The target was a DUF1579 domain-containing protein.

Target sequence: MVYLVRALLWAAPSLLVASLAHAVPLQGPGGFVLGSSLKAAQQHALENGWKLSPLSADLPGVWSVEGARLSMFVCDGTIMSIQEQLDGDLEEFSALVFSMTLELGKPETQILSVKSGGSVISSIDARFVTDDGGVAVQLQSIGGKRTFSTNHWIKSECR

Starting minibinder: MTEEQKENLKKITVADLAKLQAKLKKGELTEDDKERLIEYYAILSDVGALPPAINAAEAWYRRQ

A model of the two together, with the target as the first chain:
């Protein structure tokens, strides 16, 4: 008498789970994940020797990443955006914007100039919008001090 | 952050910053408004928290 137990059907349960449940989190600067929890971000910072701290009681939701040149906006425990300070000036800004334009298409460019009493704000923002969020590349001069930065965000409503 | 930076941040409130940024977008800043906006942007830039020039109030500080 021959009893043959047939091969196990290996269900591939991984096929549909991510596509049904929620939006895909977006990788951000410093290895932080946009759309992830503040708790997960605090653990990630600890693993890298960084410390998340609130910036100010008067600016709720804004967190500084001590040890890195990052700040983030958090709403209802979820990371909504991350800003990164970069080294460089016009050449580095232009190179980054050009490279992103080749990859993502033409940005929306915004220019700001505000002057009072010899002091000035000058800012050039190149904003690249995607289906899931976006990135702004920023070159700024405030009182003669240049900053080069990016701001990465997800499309989500903050209640 | 240094103690001086913490002290400077206390000069800013979300409501005042949002008001100034709304006036900026409309081209309605007075000279006093410009002076405060420049000071606030300098403070925020110093600690690496300056939002994008145009969409910042809507995206970053639009809690209140």
């Amino acid at each position: 008498m021959v009893y043959l137990v047939r091969a196990l059907l290996w269900a591939a349960p991984s096929l549909l789970v991510a596509s049904l449940a929620h939006a895909v989190p977006l990788q951000g600067p410093g290895g932080f994940v946009l759309g992830s929890s503040l708790k997960a971000a605090q653990q990630h910072a600890l693993e890298n020797g960084w410390k998340l701290s609130p910036l100010s009681a008067d600016l709720p939701g804004v967190w500084s990443v001590e040890g890195a040149r990052l700040s983030m906006f958090v709403c209802d425990g979820t990371i909504m955006s991350i800003q990164e300070q970069l080294d460089g000036d016009l050449e580095e800004f232009s190179a980054l914007v050009f490279s992103m334009t080749l990859e993502l298409g033409k940005p929306e460019t915004q220019i700001l100039s505000v002057k009072s009493g010899g002091s000035v704000i000058s800012s050039i923002d190149a904003r690249f919008v995607t289906d899931d969020g976006g990135v702004a590349v920023q070159l700024q001069s405030i009182g003669g001090k240049r900053t080069f930065s990016t701001n990465h965000w997800i499309k989500s409503e903050c209640r | 952050m240094t103690e001086e930076q913490k002290e400077n941040l206390k000069k800013i409130t979300v409501a005042d910053l949002a008001k100034l940024q709304a006036k900026l977008k409309k081209g309605e800043l007075t000279e006093d408004d410009k002076e405060r906006l420049i000071e606030y942007y300098a403070i925020l830039s110093d600690v690496g928290a300056l939002p994008p020039a145009i969409n910042a109030a809507e995206a970053w500080y639009r809690r209140q």

All structures and outcomes here were computed, with a prediction rather than an experiment settling each comparison.

## Candidate 1: Leu29 and Tyr61

The binder received alanine in place of Leu29 and glutamine in place of Tyr61. Of parent and variant, the better predicted binder was the parent sequence, which stayed. Loop residue Leu29 had grazed the target's Val114, while Tyr61 in helix 4 lay against target Leu59. Losing hydrophobic surface may have hurt, but the variant could not be placed reliably.

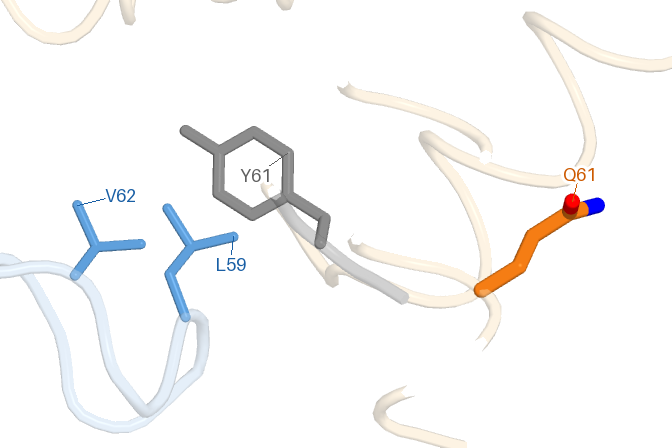
Glutamine (orange) in place of Tyr61 (gray), overlaid on the parent pose, with target Leu59 and Val62 (blue). The close-ups each come from a single predicted structure, whose polar contacts are dashed; only those that persist from model to model count as bonds in the text.

## Candidate 2: Leu9 and Val14

With lysine in place of Leu9 and aspartate in place of Val14, the variant was a much weaker predicted binder and was dropped. Leu9 in helix 1 had met target Leu55, and Val14 in helix 2 target Leu59 and Pro60. Charges probably suited this greasy loop poorly.

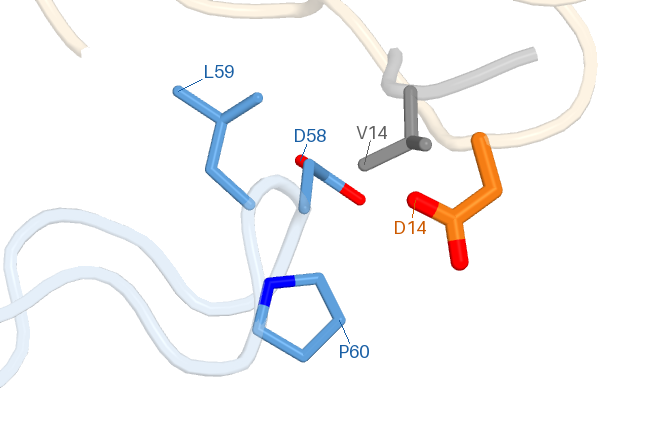
Aspartate in place of Val14, overlaid near target Asp58, Leu59 and Pro60.

## Candidate 3: Ile38 and Leu50

With lysine in place of Ile38 and methionine in place of Leu50, predicted binding was reduced, and neither was kept. Ile38 in helix 3 had nestled among target residues including Val114 and Ile121, plausibly an awkward place for a charge. Leu50 in helix 4 had touched target Gln140, so either mutation could have been responsible.

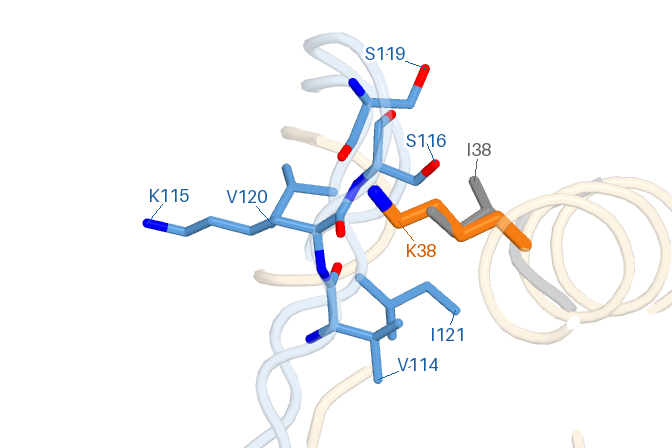
Lysine in place of Ile38, overlaid near target Val114, Ser119 and Ile121.

## Candidate 4: Leu24 and Leu50

Tryptophan in place of Leu24 plus asparagine in place of Leu50 was predicted to be highly detrimental, so the parent sequence stood. Leu24 in helix 2 had rested on target Leu112, and Leu50's backbone had hydrogen-bonded to target Gln83. No dependable structure emerged to show which contact suffered.

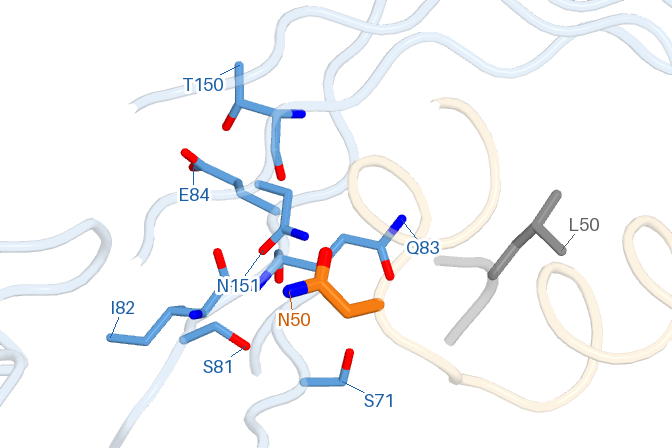
Asparagine in place of Leu50, overlaid near target Ser71, Gln83 and Asn151.

## Candidate 5: Lys34 and Pro52

Next came tryptophan in place of Lys34 and phenylalanine in place of Pro52. The better predicted binder was the variant, which became the parent sequence.

In a shifted pose, Trp34 in helix 3 kept lysine's contact with target Val114, added Ser116 and Ile121, and hydrogen-bonded to the target backbone at Ser116 and Ser119. In helix 4, where proline had only brushed target Gln138, Phe52 lay across the target strands around Val62, Phe73 and Gln83. Either aromatic could have helped by burying more surface.

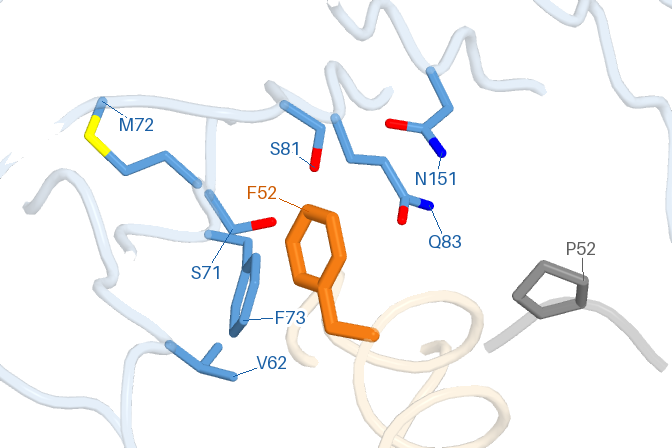
Phenylalanine in place of Pro52, in the new pose beside target Val62, Phe73 and Gln83.

## Candidate 6: Trp34 and Arg63

Set against the parent sequence, the variant with lysine in place of Trp34 and glutamine in place of Arg63 was a weaker predicted binder and was discarded. Lys34 lost tryptophan's hold around target Val114, while position 63 in helix 4 made no lasting contact either way. The missing ring seemed the likelier cause.

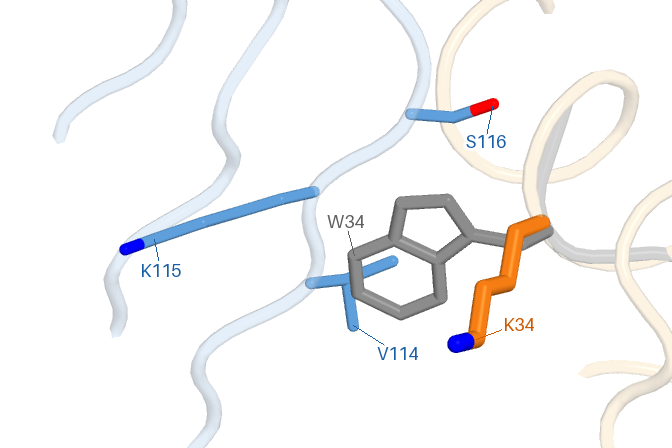
Lysine in place of Trp34, in the new pose near target Val114 and Ser116.

## Candidate 7: Thr30 and Phe52

With aspartate in place of Thr30 and proline in place of Phe52, modelled binding fell sharply, and the parent sequence stayed. Loop residue Thr30 had no persistent target contact, which cast suspicion on the loss of Phe52's broad packing.

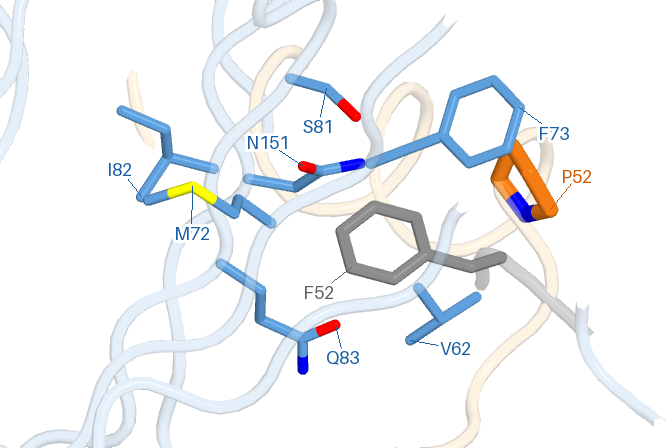
Proline in place of Phe52, overlaid near target Val62, Met72 and Phe73.

## Candidate 8: Glu35 and Ile38

Histidine in place of both Glu35 and Ile38 was predicted to be very harmful and was rejected. In helix 3, Glu35 had only skimmed target Ser119, whereas Ile38 sat against target Ser119 and Ile121. A polar ring may have fitted poorly there.

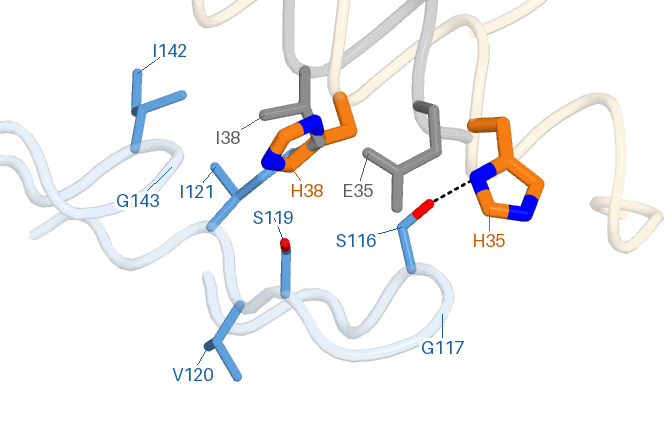
Histidines in place of Glu35 and Ile38, near target Ser119 and Ile121.

## Candidate 9: Phe52

Proline in place of Phe52 was then tried alone. The parent sequence was by far the better predicted binder and was retained. In this background, the binder apparently depended on the ring's packing around target Phe73.

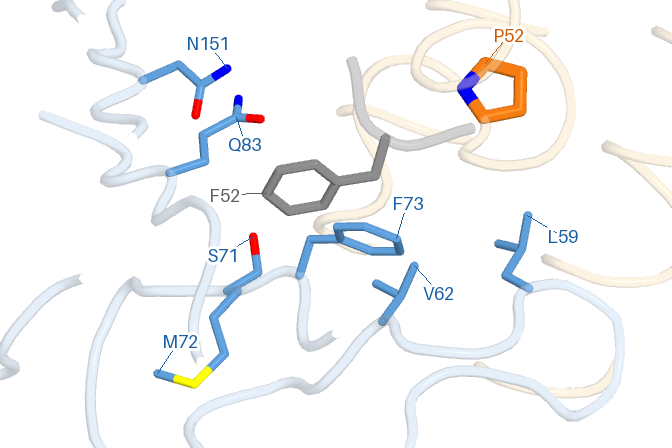
Proline in place of Phe52, overlaid near target Ser71, Phe73 and Gln83.

## Candidate 10: Leu50 and Pro51

Glutamate in place of Leu50 and isoleucine in place of Pro51 gave a far weaker predicted binder, also discarded. Both original residues had sat by target Gln83. In a different pose, Ile51 met target Phe73, Ser81 and Asn151, while Glu50 formed a salt bridge with target Arg127 but approached the like-charged Asp125. Repulsion or repositioning may have outweighed the new contacts.

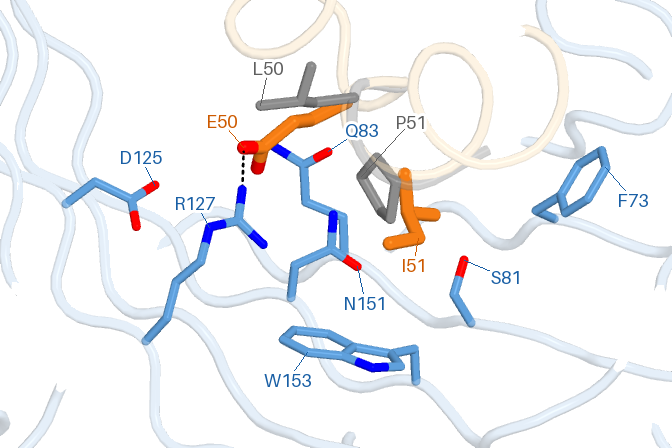
Glutamate and isoleucine in place of Leu50 and Pro51, in the new pose near target Phe73, Asp125 and Arg127.

## Candidate 11: Gly48 and Phe52

With isoleucine in place of Gly48 and proline in place of Phe52, predicted binding was greatly reduced, and neither was kept. Gly48's backbone had hydrogen-bonded to target Ser71, but proline alone was already so costly that isoleucine's effect was unclear.

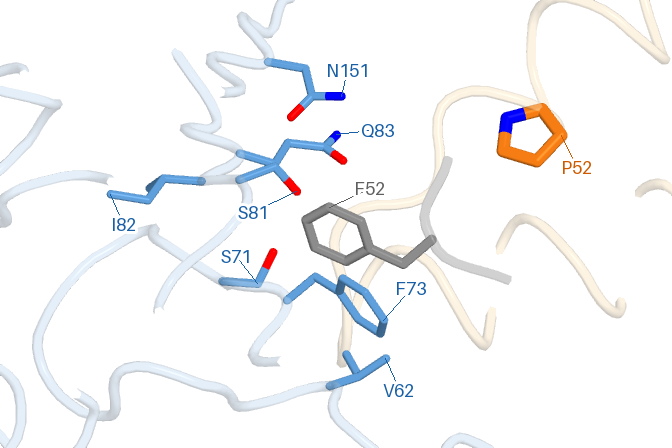
Proline in place of Phe52, overlaid near target Val62, Ser71 and Phe73.

## Candidate 12: Gly48

Asparagine in place of Gly48 was computed to be strongly detrimental, leaving the parent sequence unchanged. Glycine allows tight turns and close approaches, either of which this loop may have needed for its backbone bond to target Ser71.

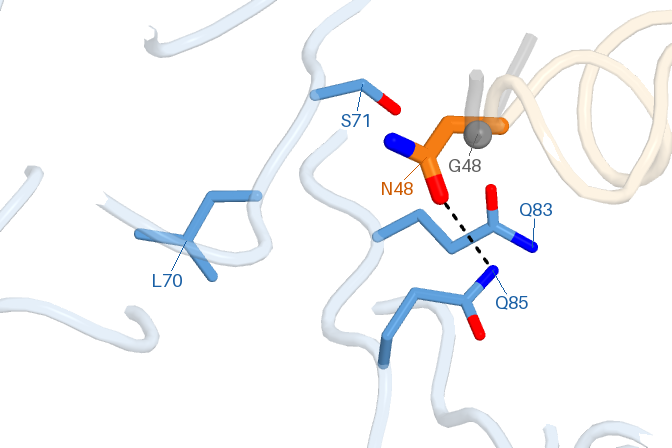
Asparagine in place of Gly48, near target Ser71, Gln83 and Gln85.

## Candidate 13: Ala42

Given glutamate in place of Ala42, the variant was the better predicted binder and became the parent sequence. Alanine in helix 3 had scarcely reached target Ile142. Glutamate settled against it, suggesting that side-chain length was what helped.

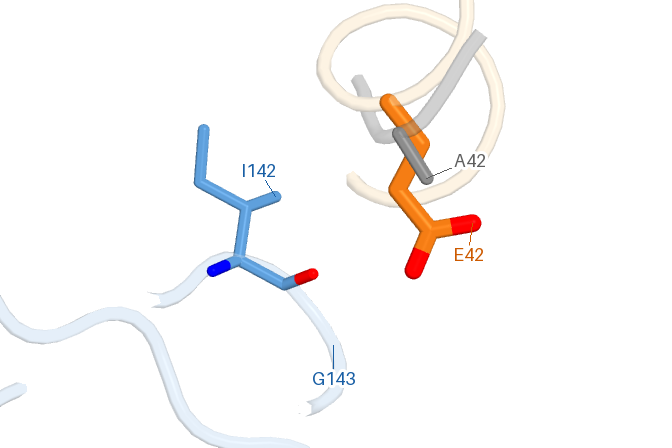
Glutamate in place of Ala42, beside target Ile142 and Gly143.

## Candidate 14: Val14 and Phe52

The variant with isoleucine in place of Val14 and proline in place of Phe52 was a much stronger predicted binder than the parent sequence, and both mutations were carried forward.

Val14 had been only glancing off target Asp58 and Leu59. As the pose shifted, Ile14 packed against target Leu59 and Pro60 and made a backbone-to-backbone hydrogen bond with Asp58. Pro52 retained phenylalanine's contacts with target Ser71, Met72, Phe73 and Gln83. Firmer anchoring on the target loop may have made the ring dispensable, although Glu42 was also new since proline was last tried.

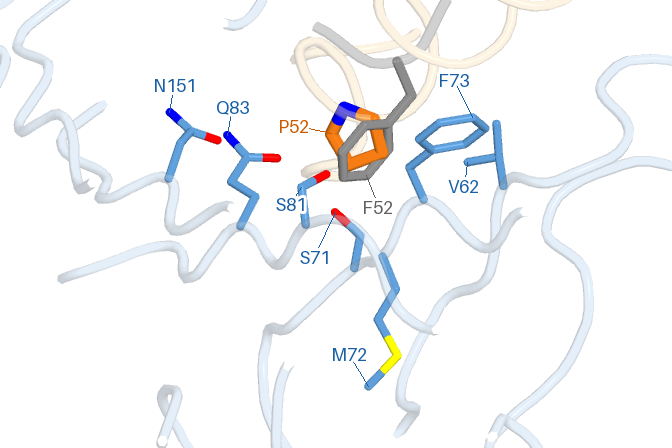
Proline in place of Phe52, beside target Ser71, Met72, Phe73 and Gln83.

## Candidate 15: Leu24 and Pro51

With tryptophan in place of Leu24 and asparagine in place of Pro51, predicted binding was enhanced, giving a new parent sequence. Trp24 reached target Leu112, which leucine no longer held. Asn51 preserved proline's packing against target Gln83 and Asn151 and added hydrogen bonds to Gln83 and Gln138, plausibly a good match for this amide-rich patch.

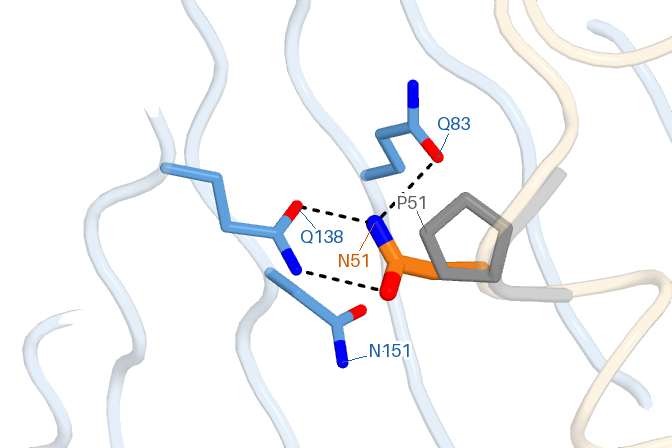
Asparagine in place of Pro51, beside target Gln83, Gln138 and Asn151.

## Candidate 16: Asn51

Aspartate in place of Asn51 was predicted to be roughly neutral, so asparagine stayed. Aspartate lost the side-chain hydrogen bond to target Gln83 but kept the backbone one, the packing and the bond to target Gln138, which apparently sufficed.

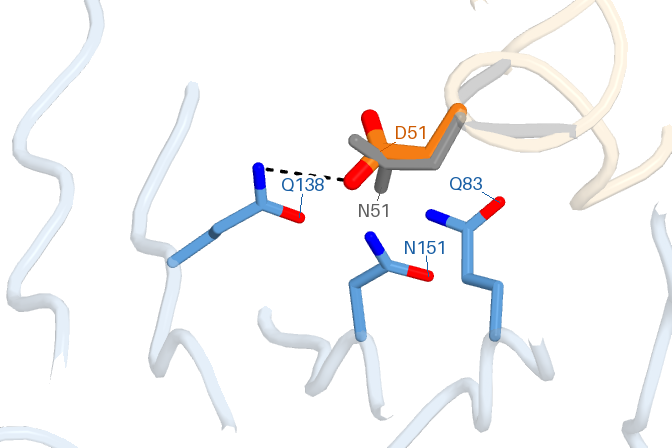
Aspartate in place of Asn51, beside target Gln83, Gln138 and Asn151.

## Candidate 17: Glu58

Against a variant with valine in place of Glu58, the parent sequence was much the better predicted binder and remained. Glu58 had merely brushed target Ala12 and Pro13, so contacts did not explain the loss. Beta-branched valine might have destabilized helix 4.

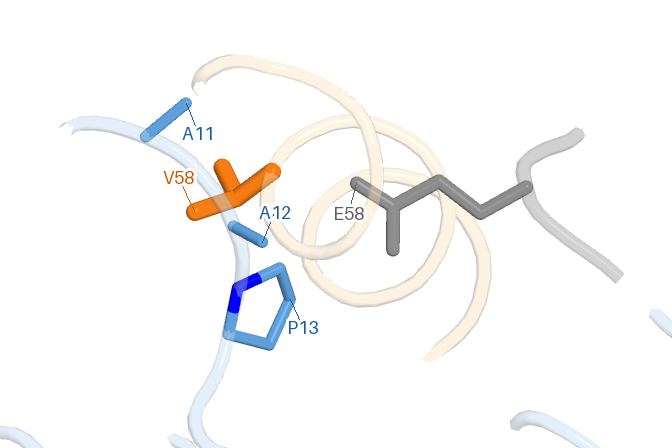
Valine in place of Glu58, overlaid near target Ala12 and Pro13.

## Candidate 18: Trp24 and Glu42

Leucine in place of Trp24 and alanine in place of Glu42 gave an about equivalent predicted binder, which was not adopted. Position 24 traded target Leu112 for Val5, and even alanine now reached target Ile142. Neither larger side chain seemed essential in this pose.

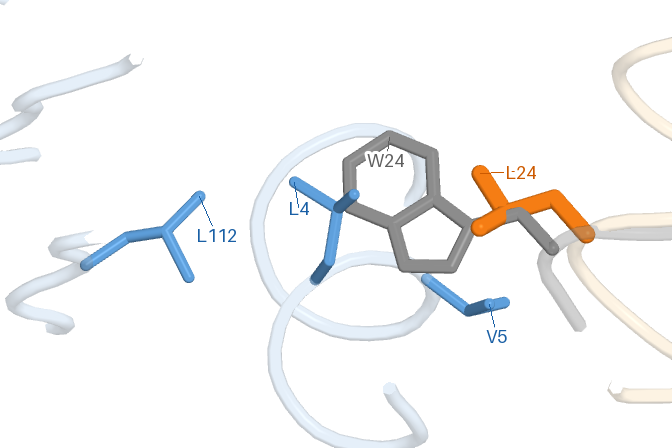
Leucine in place of Trp24, near target Val5 and Leu112.

## Candidate 19: Ile38 and Glu58

With alanine in place of Ile38 and lysine in place of Glu58, predicted binding was essentially unaltered, and the parent sequence stood. Ala38 loosened the contact with target Ser119 and Ile121, and Lys58 found no stable partner. Lysine suits helices, consistent with a structural explanation for valine's cost.

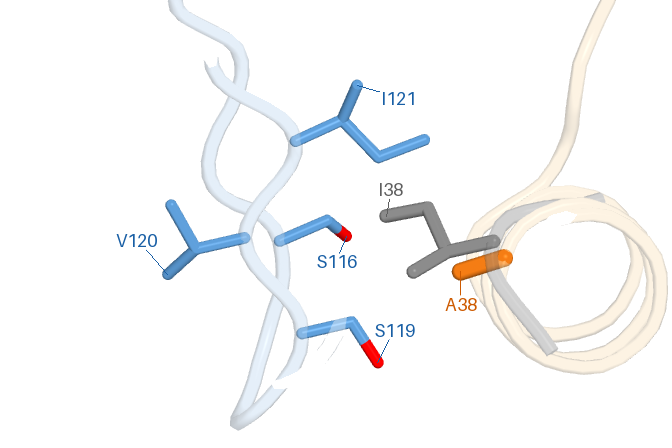
Alanine in place of Ile38, near target Ser119 and Ile121.

## What the target wants

Candidate 15 was the best design overall, with far better predicted binding than the start. It carried the new residues Ile14, Trp24, Trp34, Glu42 and Asn51.

Final sequence: MTEEQKENLKKITIADLAKLQAKWKKGELTEDDWERLIEYYEILSDVGALNPAINAAEAWYRRQ

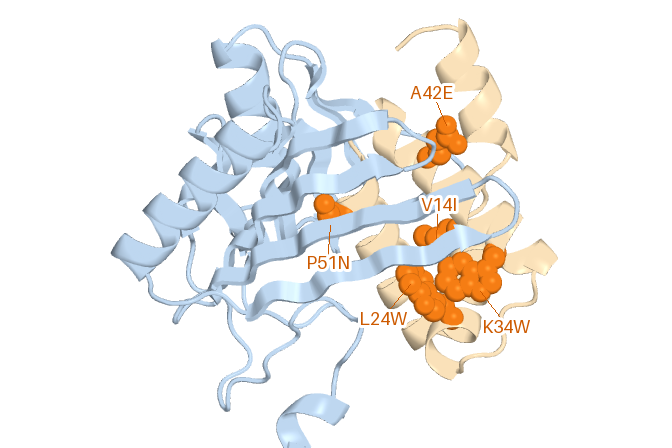
The final complex, with the target pale blue, the binder pale orange and the changed side chains as orange spheres.

The predictions favored hydrophobic binder residues, Leu9 and Ile14, against the target loop from Leu55 to Pro60, and an aromatic Trp34 against target Val114 and Ser116. On the target strands around Ser71, Phe73 and Gln83, they favored glycine at binder position 48 and a small hydrogen-bonding residue, asparagine or aspartate, at 51. Position 52 depended on context, preferring phenylalanine earlier but accepting proline alongside Ile14. Positions 24 and 42 ultimately looked permissive.

The predictions disfavored asparagine at 48 and valine at 58. With less certainty, because the mutations came in pairs, they also argued against charges at 9 and 14, lysine or histidine at 38, and replacing Leu50.